# Side-chain replacements in an antibody Fv against asparagine synthase

The starting design was an antibody Fv modelled against glutamine-hydrolyzing asparagine synthase, or possibly one domain of it. All structures and binding outcomes here were computed, and none was measured in an experiment. Residues are numbered sequentially along each chain, without an antibody numbering scheme.

Target: MRKFELENVKCNNCANLVKNALRDDFGEVEVDVENKTIVLDVKNKEKLLFETLKDIGFPIIKEI

Starting design: VH: EVQLVQSGAEVKKPGASVKVSCKASGYTLTDYAIHWVRQAPGQGLEWIGGIQAVVGLTFYRRKFQGRVTMTADTSTSTVYMELSSLRSEDTAVYYCARRGRTGGTVKVYWGQGTLVTVSS VL: DVQVTQSPSSLSASVGDRVTITCRSSQSVSKSSPYNDLSWYLHKPGKAPQLLIYEIDDRASGVPDRFSGSGSGTDFTLTISSLQPEDFATYYCQQTRGTLATFGQGTKVEIK

Here is the predicted structure of the unmutated complex.
Amino acid sequence: MRKFELENVKCNNCANLVKNALRDDFGEVEVDVENKTIVLDVKNKEKLLFETLKDIGFPIIKEI
Amino acid sequence: EVQLVQSGAEVKKPGASVKVSCKASGYTLTDYAIHWVRQAPGQGLEWIGGIQAVVGLTFYRRKFQGRVTMTADTSTSTVYMELSSLRSEDTAVYYCARRGRTGGTVKVYWGQGTLVTVSS
Amino acid sequence: DVQVTQSPSSLSASVGDRVTITCRSSQSVSKSSPYNDLSWYLHKPGKAPQLLIYEIDDRASGVPDRFSGSGSGTDFTLTISSLQPEDFATYYCQQTRGTLATFGQGTKVEIK
């Protein structure tokens, strides 16, 4: 399990979009709206994760 | 198939506003950000900004902050870019675009472009 | 804002030539950091732009393998290994920083 900080996450609707966008490739993802973080098993698909989140408007800032 | 269809050409006077639409089909509008790019005659590509329709999240190039407004109507799967206080240098072809994956690789889908002419 | 500069502004080449275009950014780009990205676009008159390369060196969907990207830090290169008649166009590098983007000024490639 790895943890990342996201840009632009401000509310539960944003968190739900992130969860929905990642579900098919990564399964259920923990999203913390208050701290603007996600926790997930990357499943050796870092590039897909990074690009998916950028494409939907919530890019990864860094790994924590 | 993913398509972005833009509104038609516009002719405006200096000081006016223009509102260009971009209707999305083949996917759910709220699933991806929509970006706007323009090209003035004899000039290169210029990124203007974008919108994620979920909560009206917008991100604009600093140059356009205060003059550009992007909005979305999810019931019609349409985003809008409004540019105010038009000047002759705003004459350009305006494109909407969506980035995403096709079969595991990245692709950008573009609208057909909208010519906006600003003249006296 | 990120500054992005391309070189050359234009060039002429024959079919079959190897063409190299360079891009310099005011901000560093690394494949290990997801926040900054460097991409290449092709633009022909009367058509919408086309993504060629993303993440420095990854080809976009449907892009022929004669197009390749390379570079690190602030210096990046687009290479066309064997120029084809359909490759005359203006080429742009683009850097993104999060959701914000900046295009270079463009490089016009003319076929002799």
């Amino acid at each position: 399990m790895r943890k990342f900080e996201l840009e632009n996450v401000k509310c539960n609707n944003c968190a739900n979009l992130v969860k929905n966008a990642l579900r098919d490739d990564f399964g259920e993802v923990e999203v913390d709206v208050e701290n603007k973080t996600i926790v997930l098993d990357v499943k050796n698909k870092e590039k897909l994760l990074f690009e998916t989140l950028k494409d939907i408007g919530f890019p990864i800032i860094k790994e924590i | 198939e993913v398509q972005l269809v833009q509104s038609g050409a516009e002719v405006k006077k200096p000081g006016a506003s223009v509102k260009v639409s971009c209707k999305a089909s083949g996917y759910t509008l709220t699933d991806y950000a929509i970006h706007w790019v323009r090209q003035a005659p004899g000039q290169g590509l210029e990124w203007i900004g974008g919108i994620q329709a979920v909560v009206g999240l917008t991100f604009y190039r600093r140059k356009f902050q205060g003059r550009v407004t992007m909005t979305a109507d999810t019931s019609t799967s349409t985003v809008y870019m409004e540019l105010s206080s038009l000047r002759s240098e705003d004459t350009a072809v305006y494109y909407c675009a969506r980035r995403g994956r096709t079969g595991g690789t990245v692709k950008v889908y573009w609208g057909q472009g909208t010519l906006v002419t600003v003249s006296s | 804002d990120v500054q992005v500069t391309q070189s050359p502004s234009s060039l002429s080449a024959s079919v079959g030539d190897r063409v190299t275009i360079t891009c310099r950014s005011s901000q560093s780009v690394s494949k290990s950091s997801p926040y900054n990205d460097l991409s290449w676009y092709l633009h022909k008159p009367g058509k919408a732009p086309q993504l060629l390369i993303y993440e420095i060196d990854d080809r976009a969907s449907g892009v022929p393998d004669r197009f390749s990207g390379s570079g690190s830090g602030t210096d990046f290169t687009l290479t066309i290994s064997s120029l084809q008649p359909e490759d005359f166009a203006t080429y742009y590098c683009q850097q993104t920083r999060g959701t914000l983007a900046t295009f270079g000024q463009g490089t016009k490639v003319e076929i002799k």

The Fv sat across the target helix spanning K47 to I56. Heavy-chain R99 formed salt bridges with target E51 and D55, while CDR-H2 reached target N8, N13, L17 and F58. Light-chain D58 paired with target K47, and light-chain Y35 hydrogen-bonded to target E7.

## V to F at heavy-chain 55 and G to W at light-chain 98

Given these two replacements, the variant was expected to fall far short of the starting design in binding. Heavy-chain V55 had grazed target C11 and C14, and light-chain G98 had grazed target E7, K54 and P59. The variant could not be placed reliably on the target. One or both aromatic rings may have been too bulky, and the starting design remained the current lead.

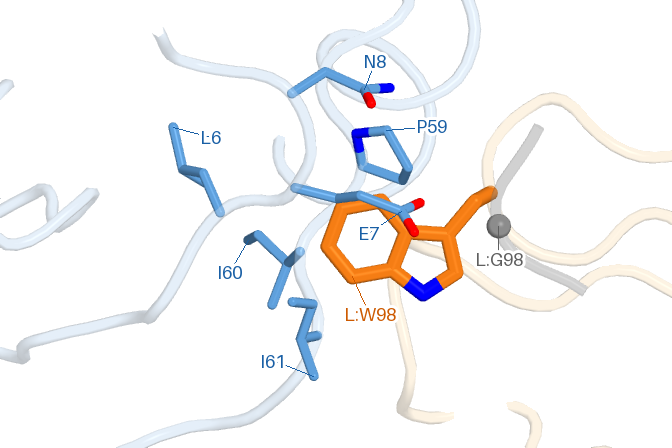
G to W at light-chain position 98, laid onto the earlier pose near target E7 and P59, with the old side chain gray, the new one orange and target residues blue. Each close-up shows one of several predicted models, with close polar atoms joined by dashes; the description keeps to bonds found in a majority of the models.

## D to K at heavy-chain 31

The binder bearing D to K at position 31 was predicted to engage the target more tightly than the current lead. Both side chains only brushed target L17 and I56 from CDR-H1, so their own contacts did not explain the gain. Nearby, heavy-chain Q52 settled against target L17 and heavy-chain V55 against target N13 and C14, while heavy-chain V54 left N13. Removing a negative charge near the acidic target helix may have helped. This variant became the current lead.

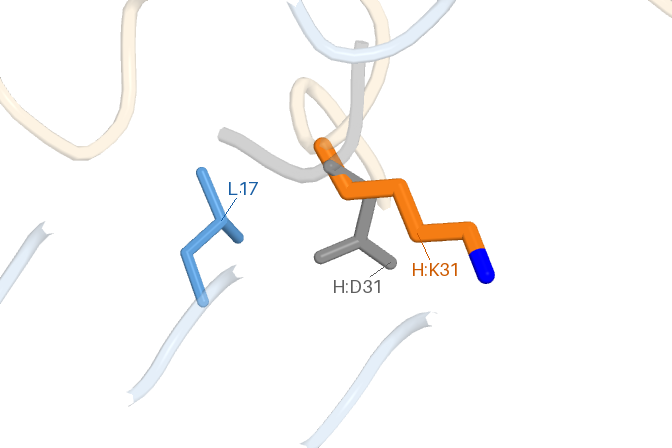
D to K at heavy-chain position 31, with target L17.

## V to A at heavy-chain 55 and L to H at heavy-chain 57

Carrying these CDR-H2 replacements, the binder greatly underperformed the current lead in predicted binding. Histidine kept leucine's contact with target N8 and added hydrogen bonds to that residue's backbone and to target K10. Alanine, however, gave up valine's packing against target N13 and C14, and heavy-chain Q52 left target L17. The new bonds perhaps could not repay the lost packing. Neither replacement was kept.

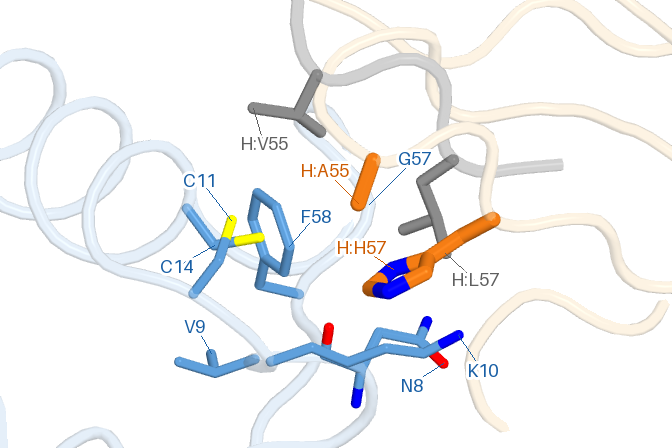
V to A at heavy-chain position 55 and L to H at 57, with target N8, K10 and C14.

## Y to L at light-chain 35 and G to K at light-chain 98

For this pair, the prediction was much weaker binding than the current lead's. The CDR-L1 tyrosine had rested against target E7 and I61, making a hydrogen bond to E7 that leucine's side chain cannot supply. Lysine put a long side chain where CDR-L3 had none. With no dependable model of the complex, the cause stayed uncertain, and the pair was dropped.

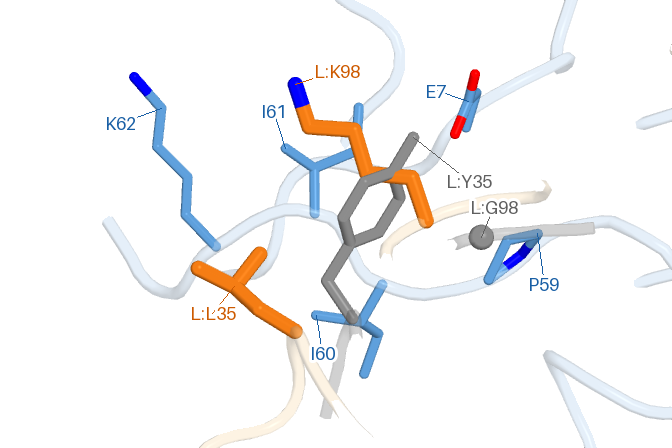
Y to L at light-chain position 35 and G to K at 98, with target E7, P59 and I61.

## D to W at light-chain 37 and G to F at light-chain 98

Given these aromatic replacements, the variant was expected to bind less well than the current lead. Tryptophan removed a negative charge beside target E51 and lay against target F50, E51 and K54, while phenylalanine covered target E7 and I61. However, light-chain Y35 lost its hold on E7, and light-chain T96 lost its hydrogen bond to K54. The added bulk seemed to displace useful polar contacts, and the current lead stood.

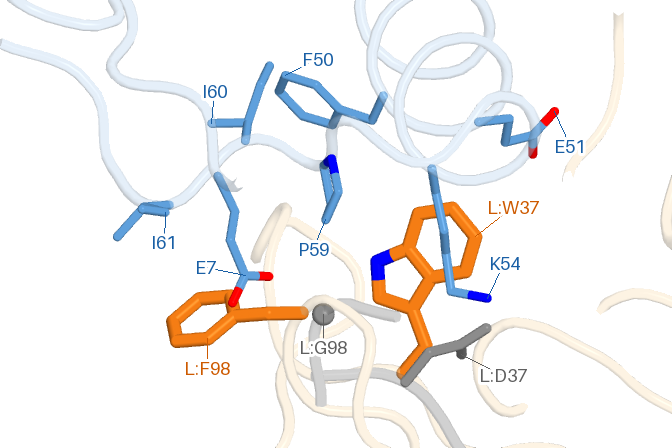
D to W at light-chain position 37 and G to F at 98, with target E7, F50, E51, K54 and I61.

## L to F at heavy-chain 57 and E to L at light-chain 55

The binder bearing these replacements was modelled as engaging the target less tightly than the current lead. Phenylalanine extended the contact from target N8 to K10, C14 and F58, but heavy-chain Q52 and V55 lost their packing against target L17 and N13, respectively. The light-chain leucine lay against target K47 and E51, relieving repulsion from E51 at the cost of a salt bridge to K47. These losses may have outweighed the gains, which included a bridge from light-chain D37 to target K54. The pair was set aside.

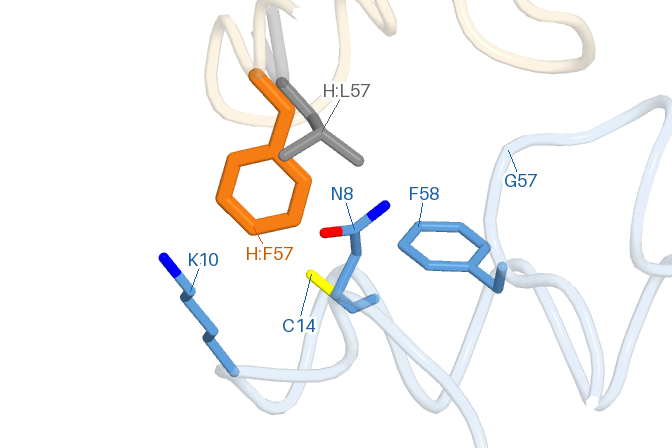
L to F at heavy-chain position 57, with target N8, K10, C14 and F58.

## R to Y at heavy-chain 101

Carrying R to Y at position 101, the binder outperformed the current lead in computed binding. The CDR-H3 arginine had only skimmed target L48 and E51. Tyrosine packed against target K47, L48 and E51, and its backbone hydrogen-bonded to target D55. Light-chain D37 also gained a salt bridge to target K54, and light-chain T99 a backbone hydrogen bond to target E7. The ring probably suited this helix because even lysine and glutamate offer nonpolar stems to lie on. The replacement was carried forward.

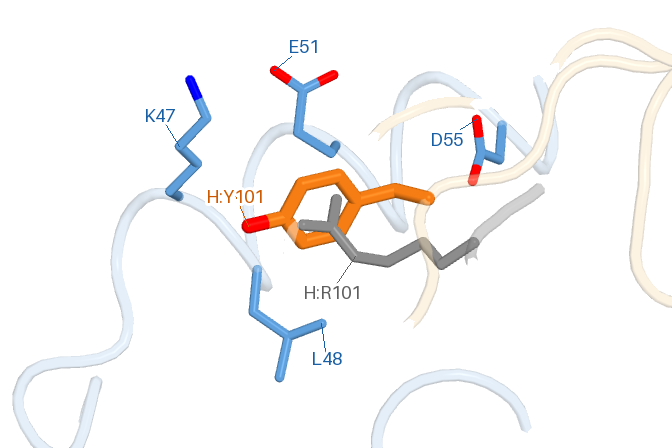
R to Y at heavy-chain position 101, with target K47, L48, E51 and D55.

## K to V at heavy-chain 31 and L to M at heavy-chain 57

With this pair, predicted binding was about unchanged from the current lead. Valine, like lysine, made only glancing contact with target I56. Methionine preserved leucine's packing against target N8 and F58 and added target G57. Unless opposing effects cancelled, position 31 did not require a positive charge and position 57 accepted another flexible, nonpolar residue. The current lead was retained.

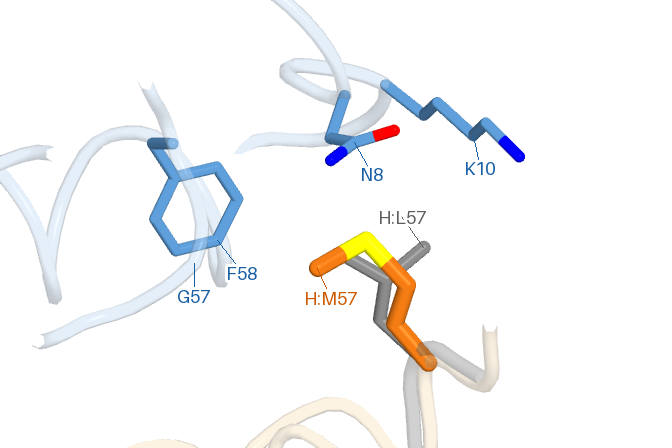
L to M at heavy-chain position 57, with target N8, G57 and F58.

## V to Y at heavy-chain 55

Given V to Y at position 55, the variant was expected to fall short of the current lead in binding. Valine had fitted against target N13 and C14. Tyrosine kept the N13 contact and added a hydrogen bond there, but lost C14. A compact, branched side chain apparently matched this surface better, and valine stayed.

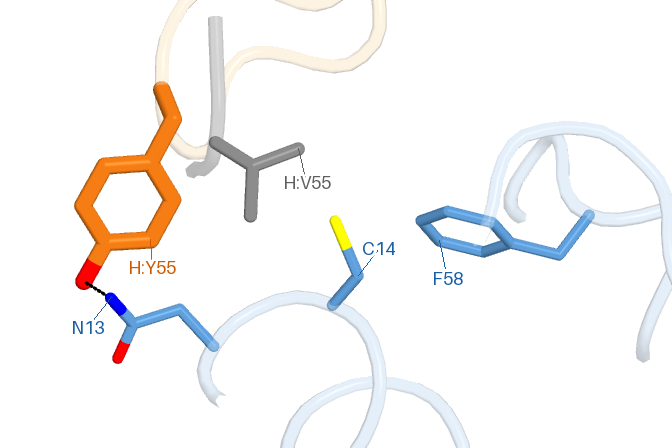
V to Y at heavy-chain position 55, with target N13, C14 and F58.

## T to D at heavy-chain 30 and A to V at heavy-chain 33

The binder bearing these CDR-H1 replacements was predicted to hold the target more tightly than the current lead. Position 30 remained at the fringe of target L17. Valine kept alanine's backbone hydrogen bond with target D55 and added nonpolar packing against target I56. Heavy-chain K31 also closed onto I56, and heavy-chain F59 took over from L57 against target N8. Better burial of I56 was a plausible cause, although neither replacement was tested alone. Both entered the current lead.

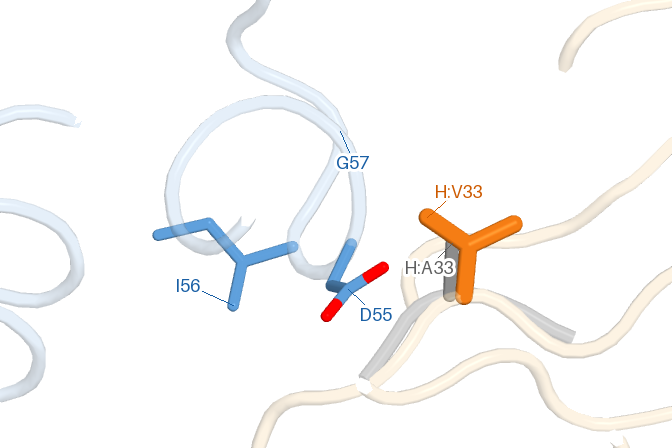
A to V at heavy-chain position 33, with target D55, I56 and G57.

## F to R at heavy-chain 59 and G to T at light-chain 98

Carrying this pair, the binder underperformed the current lead in predicted binding. Arginine exchanged phenylalanine's packing against target N8 for a hydrogen bond and formed a salt bridge with target E7. Threonine hydrogen-bonded to E7 and pressed against it and target P59. Meanwhile, light-chain Y35 lost its bond to E7, and heavy-chain Q52 and L57 left target F58. The new partners for E7 may have disturbed a better arrangement, and neither was kept.

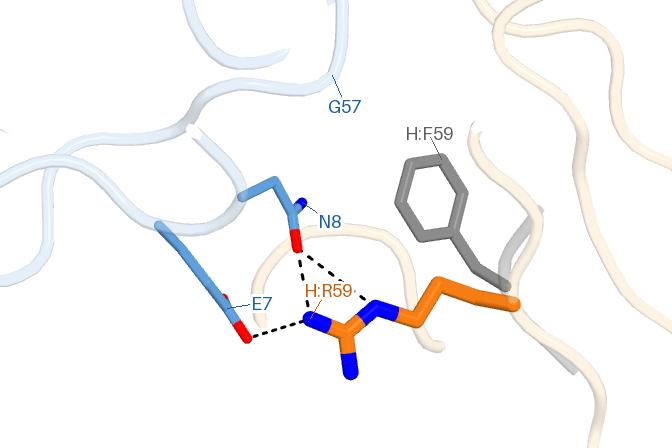
F to R at heavy-chain position 59, with target E7, N8 and G57.

## G to T at light-chain 98

For G to T at position 98 alone, computed binding was weakened relative to the current lead. Threonine packed against target E7, which glycine had merely brushed. Light-chain Y35 lost both its packing and its hydrogen bond there, and light-chain T99 lost its backbone bond to the same residue. Glycine, which was retained, probably served by leaving room for these neighbours.

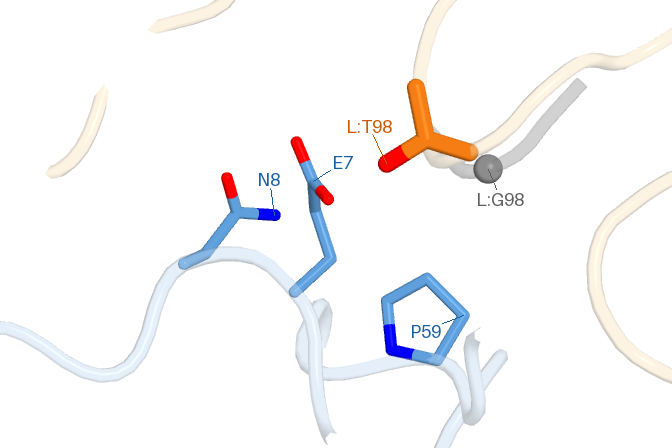
G to T at light-chain position 98, with target E7, N8 and P59.

## F to T at heavy-chain 59 and G to H at heavy-chain 100

Given these replacements, the variant was expected to roughly equal the current lead in binding. Threonine lost phenylalanine's contact with target N8, but heavy-chain L57 moved there from target F58. Light-chain T99 gained contact with target E7 while leaving target G57. Histidine, like glycine, scarcely reached target D55. Neighbours seemed to compensate for the missing phenyl ring, and the current lead stood.

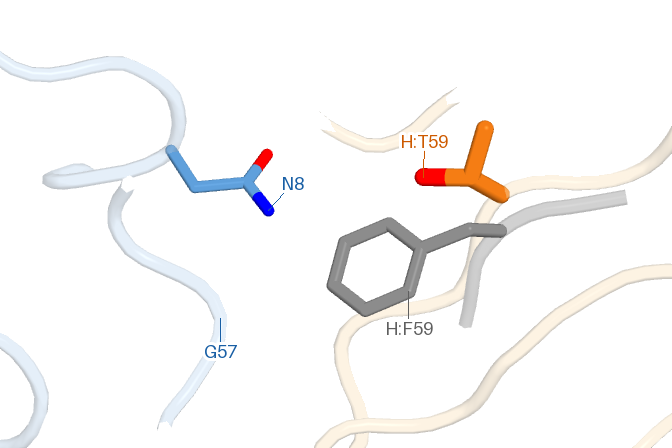
F to T at heavy-chain position 59, with target N8 and G57.

## Q to N at heavy-chain 52 and G to S at heavy-chain 100

The binder bearing this pair was predicted to engage the target about as tightly as the current lead. The shorter asparagine lost glutamine's packing against target L17 and F58 but kept the hydrogen bond to the backbone of target I56, suggesting that the amide mattered more than its reach. Serine stayed marginal to target D55, and heavy-chain L57 regained target N8. The pair was not adopted.

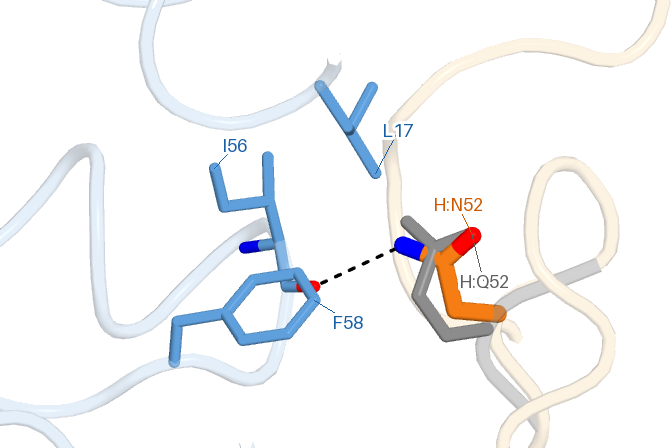
Q to N at heavy-chain position 52, with target L17, I56 and F58.

## S to N at light-chain 32

Carrying S to N at position 32, the binder approximately matched the current lead in modelled binding. Serine had made no lasting contact, and asparagine only grazed target K47 and F50. Target K54 gained backbone hydrogen bonds from light-chain S33 and N36 but lost its bridge to light-chain D37, and heavy-chain F59 left target N8. The exchanges apparently balanced, and serine stayed.

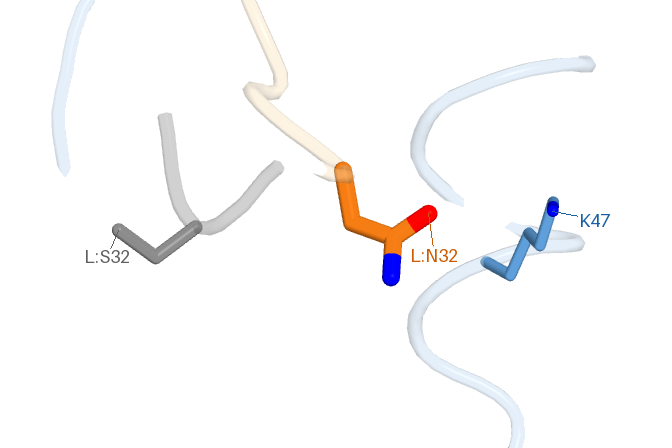
S to N at light-chain position 32, with the old binder laid onto the new pose near target K47.

## What the target wants from a binder

The best design combined four heavy-chain replacements: T to D at position 30, D to K at 31, A to V at 33 and R to Y at 101. It had a confidently modelled interface and was predicted to bind far better than the start.

Final design: VH: EVQLVQSGAEVKKPGASVKVSCKASGYTLDKYVIHWVRQAPGQGLEWIGGIQAVVGLTFYRRKFQGRVTMTADTSTSTVYMELSSLRSEDTAVYYCARRGYTGGTVKVYWGQGTLVTVSS VL: DVQVTQSPSSLSASVGDRVTITCRSSQSVSKSSPYNDLSWYLHKPGKAPQLLIYEIDDRASGVPDRFSGSGSGTDFTLTISSLQPEDFATYYCQQTRGTLATFGQGTKVEIK

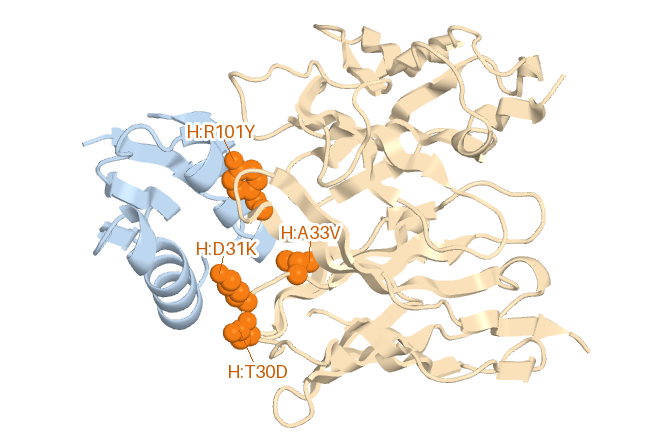
The whole final complex, with the target pale blue, the binder pale orange and side chains that differ from the start as orange spheres.

Along the target helix, the predictions favored an aromatic ring at heavy-chain 101 against K47, L48 and E51, supported by salt bridges from heavy-chain R99 and light-chain D37 and D58. Near target I56, they favored lysine over aspartate at heavy-chain 31, and valine at 33 together with aspartate at 30. Either amide served at heavy-chain 52. Compact valine at heavy-chain 55 suited target N13 and C14, while leucine or methionine at heavy-chain 57 covered target F58.

Around target E7, the predictions favored light-chain Y35 with glycine at light-chain 98, and every variant with a side chain at 98 fared worse. They argued against crowding that site, enlarging heavy-chain 55, or adding contacts that displaced the hydrogen bond from light-chain Y35.